Researcher: The target is the flagellar protein FliJ from a Bacillota bacterium. The site is mostly a stretch of helix where a few small hydrophobic side chains lie among many charged ones, so a binder has to cover the greasy patches while accommodating the charges beside them.

The target sequence is: MARFKFKLETVLKVKTRVEDLRKRALQMAEVKRQQAKNELLQRQNAVQDTIQTYRQSCQQKLDLFQATNYHKFLIWQNKQVELANQSLKFCENKVVQTREQLLEASKEKKTVEKLKEKALVAYKAEELNREIQFLDELGTGRFTRNSENKEDSQL

The starting design, a 76-residue minibinder, is: SSIIEALAGLEDEDVIEIIVDVVDDYEDEGEELDEDEIENLEEVLEILLKIAEENDSEPVQEAYRRVAELYMKSFQ

Structure prediction before any mutation:
């Protein structure tokens, strides 16, 4: 006796695992983006801390050497902020890329899932039709002629 | 063709991982393979041979061996 078997079941399994792979890639990209954002915030806070310390030191009459060292350090710190911002933009782009890949994989899996649903509906309709034909043959099989041929009309 | 299309554009390492997962499922089920499943294994063997032409690594060799064993069982 035949049971429902979807012709593309292995393709559906493969596409499901591709979707899972893309989900994991998106999760990783989002973790990396958050880490880059935290680093940017840390570098921005360091600039503000240096500015605060410089203002306090100015109240105590800094000499030119000390002021120059503060300015050199601030220049270096602002460079670090720019590098962290560039890193964050790179990570944001990776999140966009991995999200687009996940959306495409989900769409492809859904297409095969719809084919499976259509195949299941067709299978159930054919099963019902065979049941109707079987019941009809029981009614007609009461006649005087024996039929030795059984026809399996479908598989 | 359909499995080849489903894996298109993926890196070889990801392709191998997915194939191993699918092979694990076949091996765990232990069921007889129908004609469609046998055709799927033929596509998988073709994919693995193409990967091996570029980089014949131990993971590729092992995946090939497992798929080939399943395929050969279908003729018993």
């Amino acid at each position: 006796m035949a049971r429902f078997k979807f012709k593309l079941e292995t393709v559906l399994k493969v596409k499901t695992r591709v979707e899972d792979l893309r989900k994991r890639a998106l999760q990783m990209a989002e973790v990396k983006r958050q880490q880059a954002k935290n680093e940017l915030l840390q570098r921005q806070n360091a600039v503000q801390d240096t500015i605060q310390t410089y203002r306090q030191s100015c109240q105590q009459k800094l000499d030119l050497f000390q002021a120059t060292n503060y300015h050199k350090f601030l220049i270096w710190q602002n460079k670090q902020v720019e590098l962290a911002n560039q890193s964050l933009k790179f990570c944001e782009n990776k999140v966009v890329q991995t999200r687009e890949q996940l959306l495409e994989a989900s769409k492809e899996k859904k297409t095969v899932e719809k084919l499976k649903e259509k195949a299941l509906v067709a299978y159930k309709a054919e099963e019902l039709n065979r049941e109707i034909q079987f019941l009809d043959e029981l009614g007609t099989g009461r006649f005087t002629r024996n039929s030795e041929n059984k026809e399996d009309s479908q598989l | 063709s359909s499995i080849i299309e489903a894996l298109a554009g993926l890196e070889d390492e990801d392709v191998i991982e997915i194939i191993v997962d699918v092979v694990d499922d076949y091996e765990d089920e232990g069921e007889e393979l129908d004609e469609d499943e046998i055709e799927n294994l033929e596509e998988v063997l073709e994919i693995l041979l193409k990967i091996a032409e570029e980089n014949d690594s131990e993971p590729v060799q092992e995946a090939y061996r497992r798929v080939a064993e399943l395929y050969m069982k279908s003729f018993q």

Modeller: All structures and effects on binding here are computed, so treat them as plausible estimates rather than measurements.

Researcher: Each swap is made in the binder, on the best design so far. Does the L7->F variant bind more tightly than the starting design?

Modeller: No, it is predicted to bind about as tightly. L7, in helix 1, rests against target V14, and phenylalanine does the same. Elsewhere, binder I3 gains contact with target T10 and V11, and binder V22 with target K13, while binder D34 loses its salt bridge to target K5. These changes bring no clear net benefit, and leucine stays.

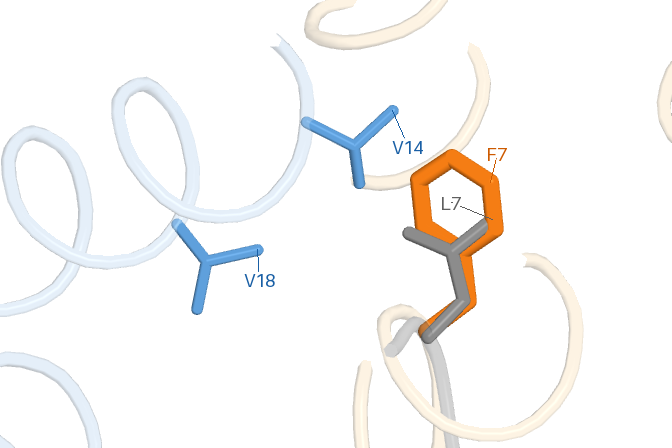
L7->F beside target V14 and V18, with the old side chain gray, the new one orange and target residues blue. Dashes in these pictures mark polar contacts in a single prediction; the text follows the consensus of the predictions, so the two can differ.

Researcher: What happens to binding with S2->R?

Modeller: Predicted binding decreases. S2, near the start of helix 1, only grazes target V11, and the arginine variant cannot be placed reliably on the target. An added positive charge may be unwelcome at a site rich in lysine and arginine.

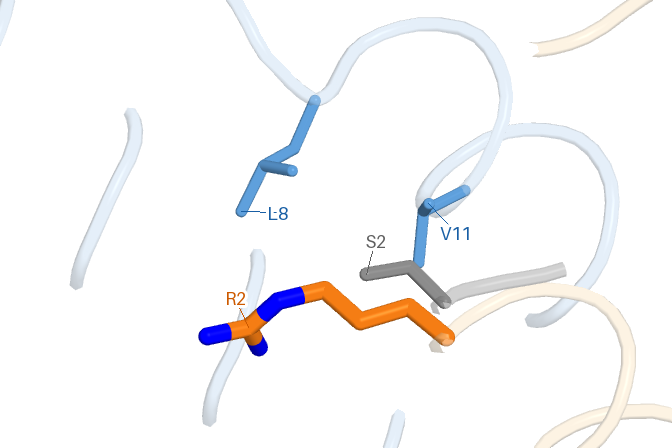
S2->R with target L8 and V11.

Researcher: Is L10->I together with D36->R enhancing, neutral or detrimental?

Modeller: Detrimental, by prediction. Binder L10 sits in a loop and brushes target V18 and R22, while binder D36, in helix 3, lies against target K7. No dependable binding arrangement emerges for the pair. Arginine beside that lysine could be repulsive, but either swap may be responsible.

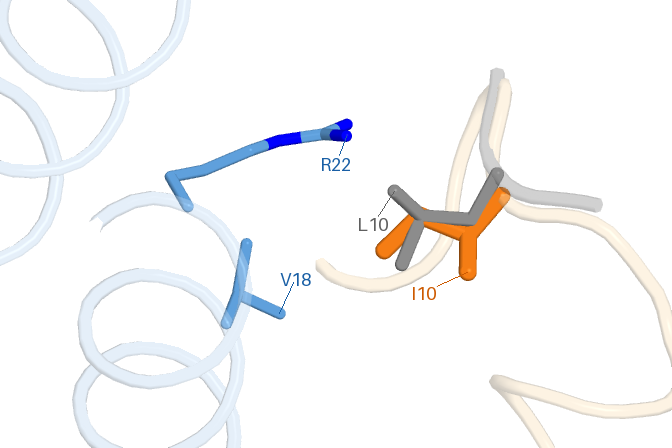
L10->I with target V18 and R22.

Researcher: Rate E29->S: does it help, hurt or do neither?

Modeller: It hurts modelled binding. E29, in helix 2, forms a salt bridge with target K13. Serine is short and uncharged, so it cannot replace that pairing, which may be why the binder's position becomes uncertain.

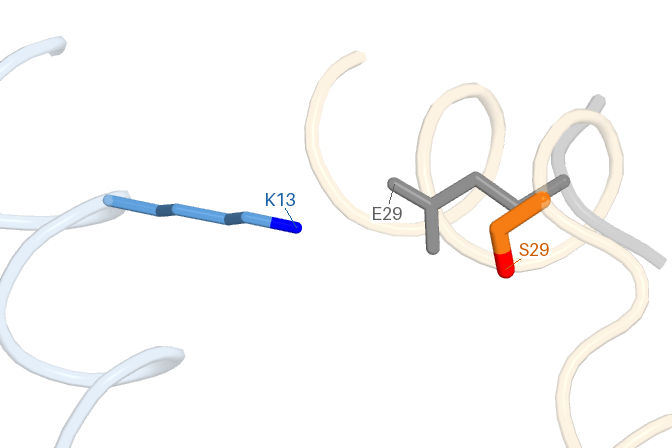
E29->S with target K13.

Researcher: Is Y26->F expected to enhance or reduce affinity?

Modeller: It is expected to reduce it. Y26, in helix 2, makes a hydrogen bond to target T10, and the variant has no well-defined placement. Phenylalanine keeps the ring and removes only the hydroxyl, which suggests that this polar tip matters.

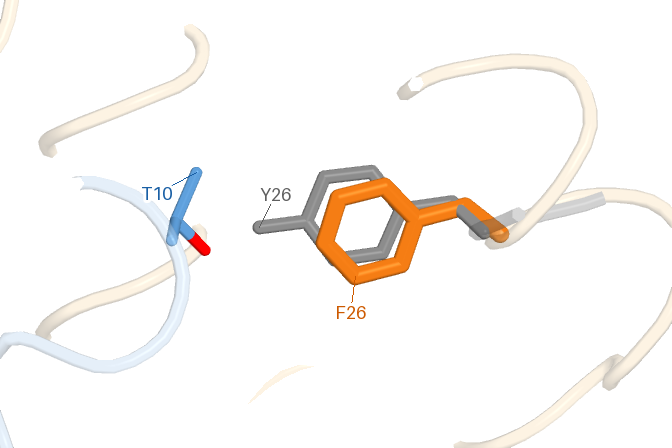
Y26->F near target T10, with the variant laid onto the earlier design's pose.

Researcher: Is S2->I with L10->E neutral as far as binding goes?

Modeller: No, it is predicted to be detrimental. Both original residues are peripheral, with binder S2 just reaching target V11 and binder L10 skimming target V18 and R22. Isoleucine could in principle suit the valine, and glutamate the arginine, but the complex is too uncertain to support either pairing.

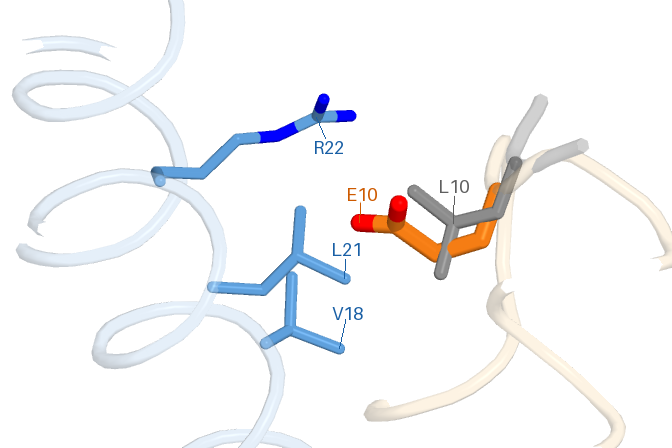
L10->E near target V18, L21 and R22, superimposed on the earlier design's pose.

Researcher: Does the N40->L variant bind more tightly than the best design so far?

Modeller: No, less tightly in the prediction. N40, in helix 3, sits against target T10 and hydrogen-bonds to it. Leucine is similar in size but nonpolar, and no convincing fit appears with it. This position may prefer a polar partner for the threonine.

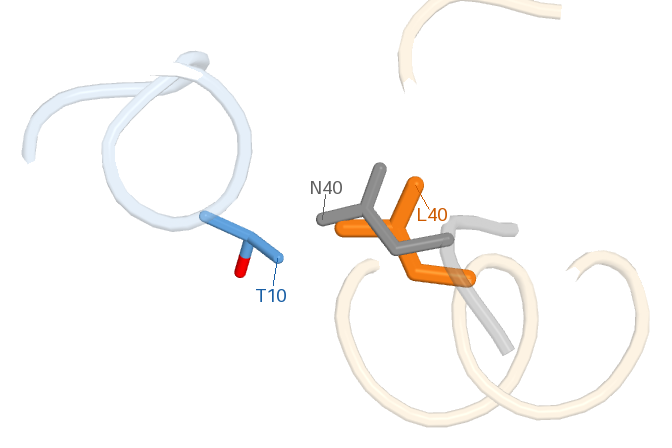
N40->L with target T10.

Researcher: Suppose I introduce Y26->Q and D34->W. What happens to binding?

Modeller: Computed binding decreases. The swaps replace the tyrosine that hydrogen-bonds to target T10 and the loop aspartate that forms a salt bridge with target K5. Where the new side chains would sit is unresolved. Losing the ring, losing the charge or both could account for the result.

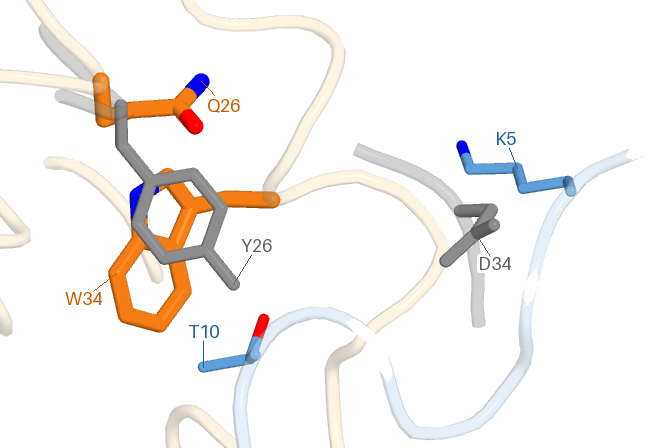
D34->W and Y26->Q near target K5 and T10, overlaid on the earlier design's pose.

Researcher: How would you classify L10->Q on its own?

Modeller: As detrimental to predicted affinity. Leucine makes only glancing contact with target V18 and R22, yet glutamine leaves the docking in doubt. Such light contacts don't explain the loss. Perhaps leucine helps hold the binder's own loop in shape.

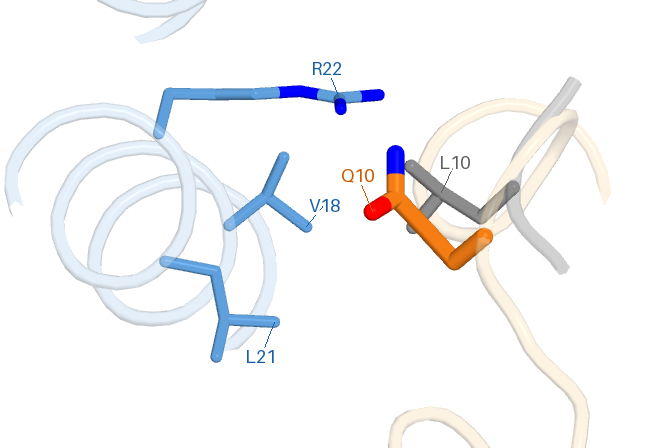
L10->Q with target V18, L21 and R22.

Researcher: Does A6->F help, hurt or make no difference?

Modeller: It is predicted to hurt. A6, in helix 1, lies against target K15, and with phenylalanine the binder finds no settled position. Alanine lets helices approach closely, so a large ring may simply lack room.

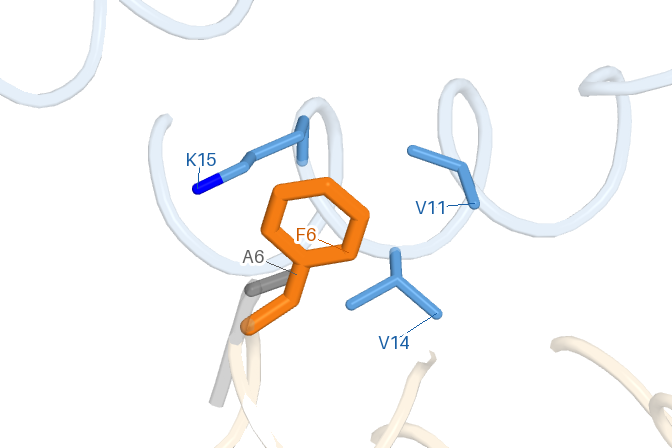
A6->F with target V11, V14 and K15.

Researcher: Should S2->D with L10->F raise or lower affinity?

Modeller: The pair is expected to lower it. It puts a negative charge where serine grazes target V11 and an aromatic ring where leucine brushes target V18 and R22. There is no trustworthy structure from which to read new contacts, and the two effects cannot be separated.

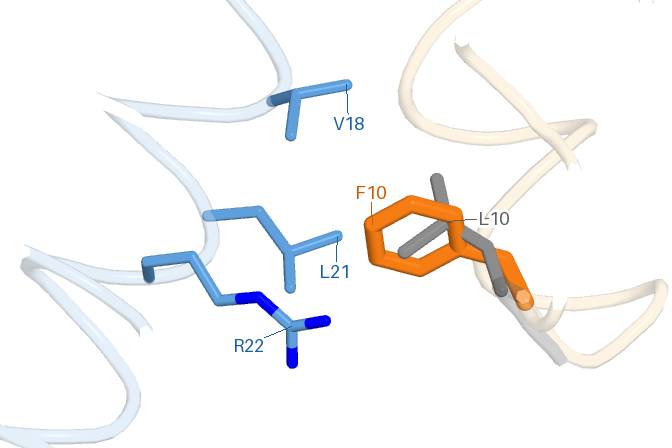
L10->F with target V18, L21 and R22.

Researcher: Is Y26->R plus N40->K a neutral change?

Modeller: No, it is detrimental in the model. Both original residues hydrogen-bond to target T10, and the variant's binding mode is unclear. Two long, positive side chains might fit poorly around that threonine, with target K7 and K13 nearby.

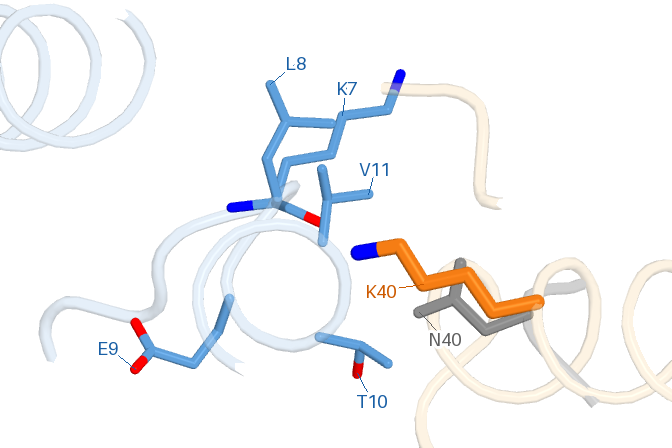
N40->K near target K7, E9 and T10, laid onto the earlier design's pose.

Researcher: Does L10->W give tighter binding than the best design so far?

Modeller: No, binding is predicted to be weaker. Tryptophan offers more surface than the leucine that skims target V18 and R22, but it yields no reliable complex. Since glutamine also does worse, this loop position may depend on leucine's particular size and shape.

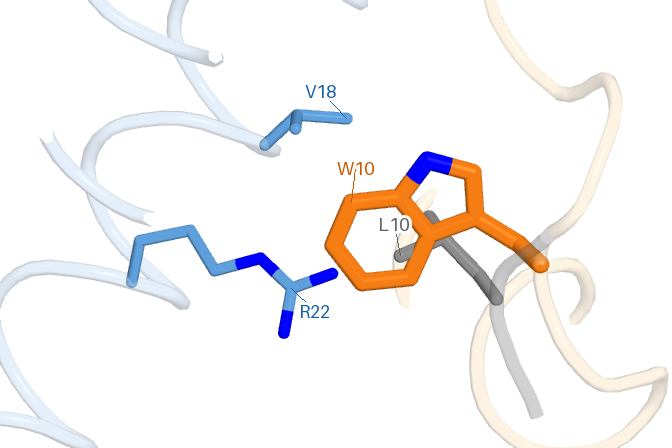
L10->W with target V18 and R22.

Researcher: What happens if I introduce I18->M?

Modeller: Modelled binding decreases. I18, in helix 2, nestles among target V14, R17 and V18, in the middle of the site. Methionine is also hydrophobic, but the variant cannot be positioned with confidence. Its flexible, unbranched chain may fill that space less well than the stiffer isoleucine.

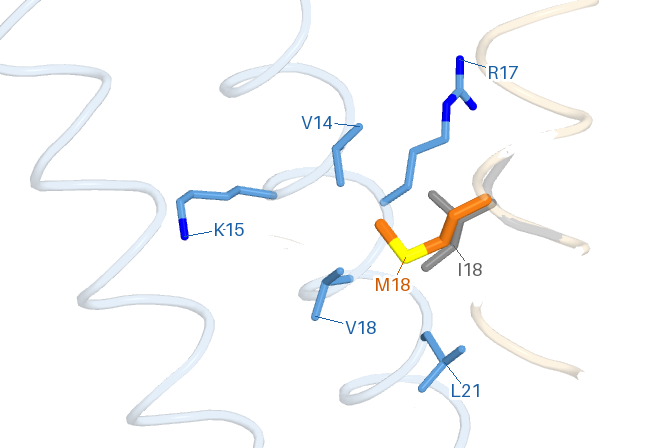
I18->M near target V14, R17 and V18, superimposed on the earlier design's pose.

Researcher: Classify I3->F with Y26->S: enhancing, neutral or detrimental?

Modeller: Detrimental, as computed. Binder I3, in helix 1, scarcely reaches target T10 and V11, while binder Y26 hydrogen-bonds to that same threonine. The new geometry is uncertain. Serine has a hydroxyl but far less reach than tyrosine, although the added bulk at position 3 could also be the cause.

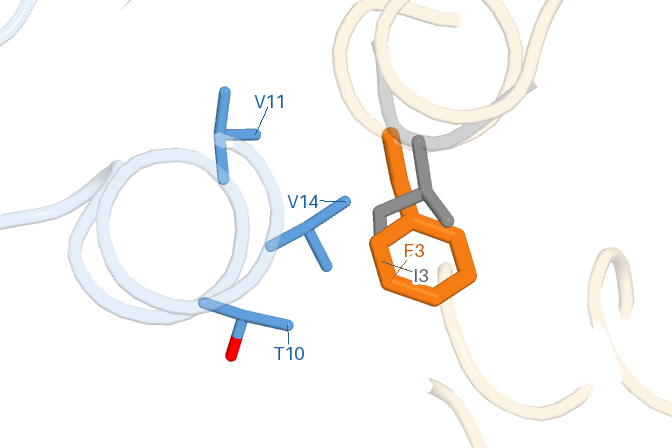
I3->F with target T10, V11 and V14.

Researcher: How do you rate D36->F?

Modeller: It helps predicted binding. Like the aspartate, this helix 3 phenylalanine lies against target K7, and its ring plausibly makes a better partner for the hydrocarbon stem of the lysine. Binder I3 also gains contact with target T10 and V11, and binder V22 with target K13, though those gains appear with the neutral L7->F too.

The improvement comes even though binder D34 and E37 lose their salt bridges to target K5, and binder N40 loses its hydrogen bond to target T10. This variant becomes the best design so far.

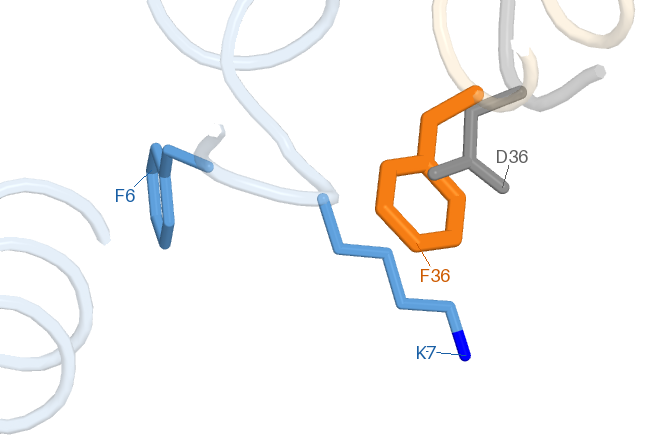
D36->F with target F6 and K7.

Researcher: On that background, is E17->M with N40->D expected to enhance or reduce affinity?

Modeller: It is expected to enhance it greatly. In helix 2, binder E17 gives up a salt bridge with target R24, and the methionine settles against target L21, a hydrophobic partner. At binder position 40, aspartate keeps asparagine's contact with target T10, and nearby binder E37 comes to touch target E9.

Covering the leucine may be worth more than an exposed salt bridge, and a small acidic residue may suit this generally positive site. Because the swaps arrive together, neither can take the credit alone. Both are carried forward.

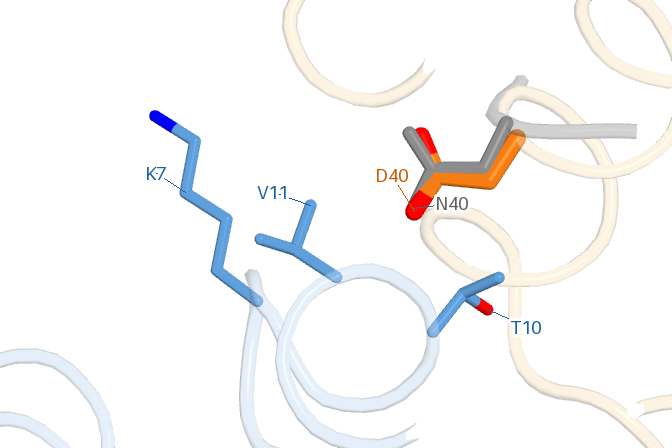
N40->D with target K7, T10 and V11.

Researcher: Is D21->W neutral for binding?

Modeller: No, it is predicted to be beneficial. Binder D21, in helix 2, touches only target R17. Tryptophan keeps that contact and extends across target D20, L21 and R24. Its broad, flat ring can cover a leucine and lie along arginine side chains, which probably suits this mixed surface. The swap is kept.

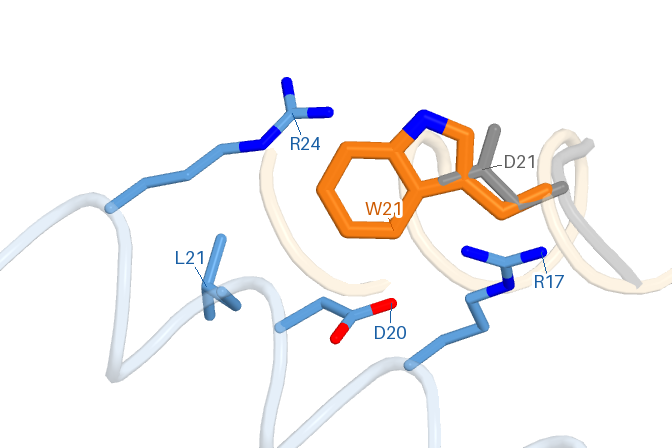
D21->W with target R17, D20, L21 and R24.

Researcher: Which design is best overall?

Modeller: The one carrying E17->M, D21->W, D36->F and N40->D. It is predicted to bind far better than the starting design, and its interface is modelled with confidence.

Its sequence is: SSIIEALAGLEDEDVIMIIVWVVDDYEDEGEELDEFEIEDLEEVLEILLKIAEENDSEPVQEAYRRVAELYMKSFQ

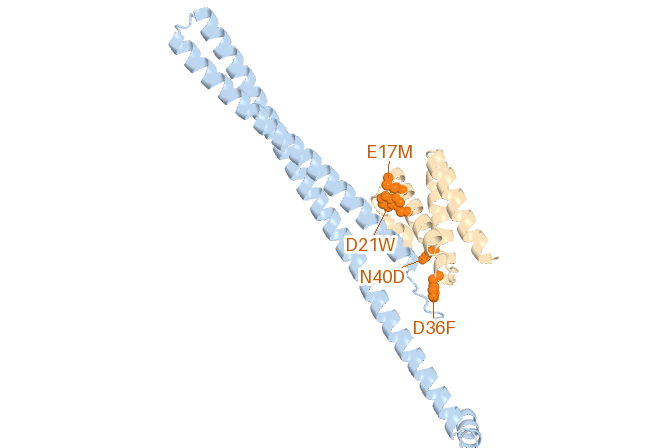
The whole final complex, with the target pale blue, the binder pale orange and the side chains that differ from the start as orange spheres.

Researcher: What does this target want from a binder?

Modeller: The predictions favor a closely fitted hydrophobic center. Binder I3, A6, L7, I18 and V22 cover the target helix from T10 to V18, with a small residue preferred at position 6 and isoleucine over methionine at 18. Toward the ends of the site they favor aromatic rings against long, charged side chains: binder W21 across target R17, L21 and R24, and binder F36 against target K5 and K7.

They also favor particular polar partners, namely binder Y26 with its hydroxyl for target T10, and binder E29 for target K13. In the final model, binder D25 and E35 add salt bridges to target R17 and K5, respectively. Binder M17 and D40 are supported only as a pair, and the methionine is no longer among the clear contacts once W21 is present.

The changes to avoid in the binder, judging from predictions on the starting design, are bulk at position 6, leucine at 40, arginine at 2, and replacing Y26 or E29. Every variant that adds a positive residue or replaces binder L10 also fares worse, though several of those carry a second swap. Even that lightly touching loop leucine is best left in place.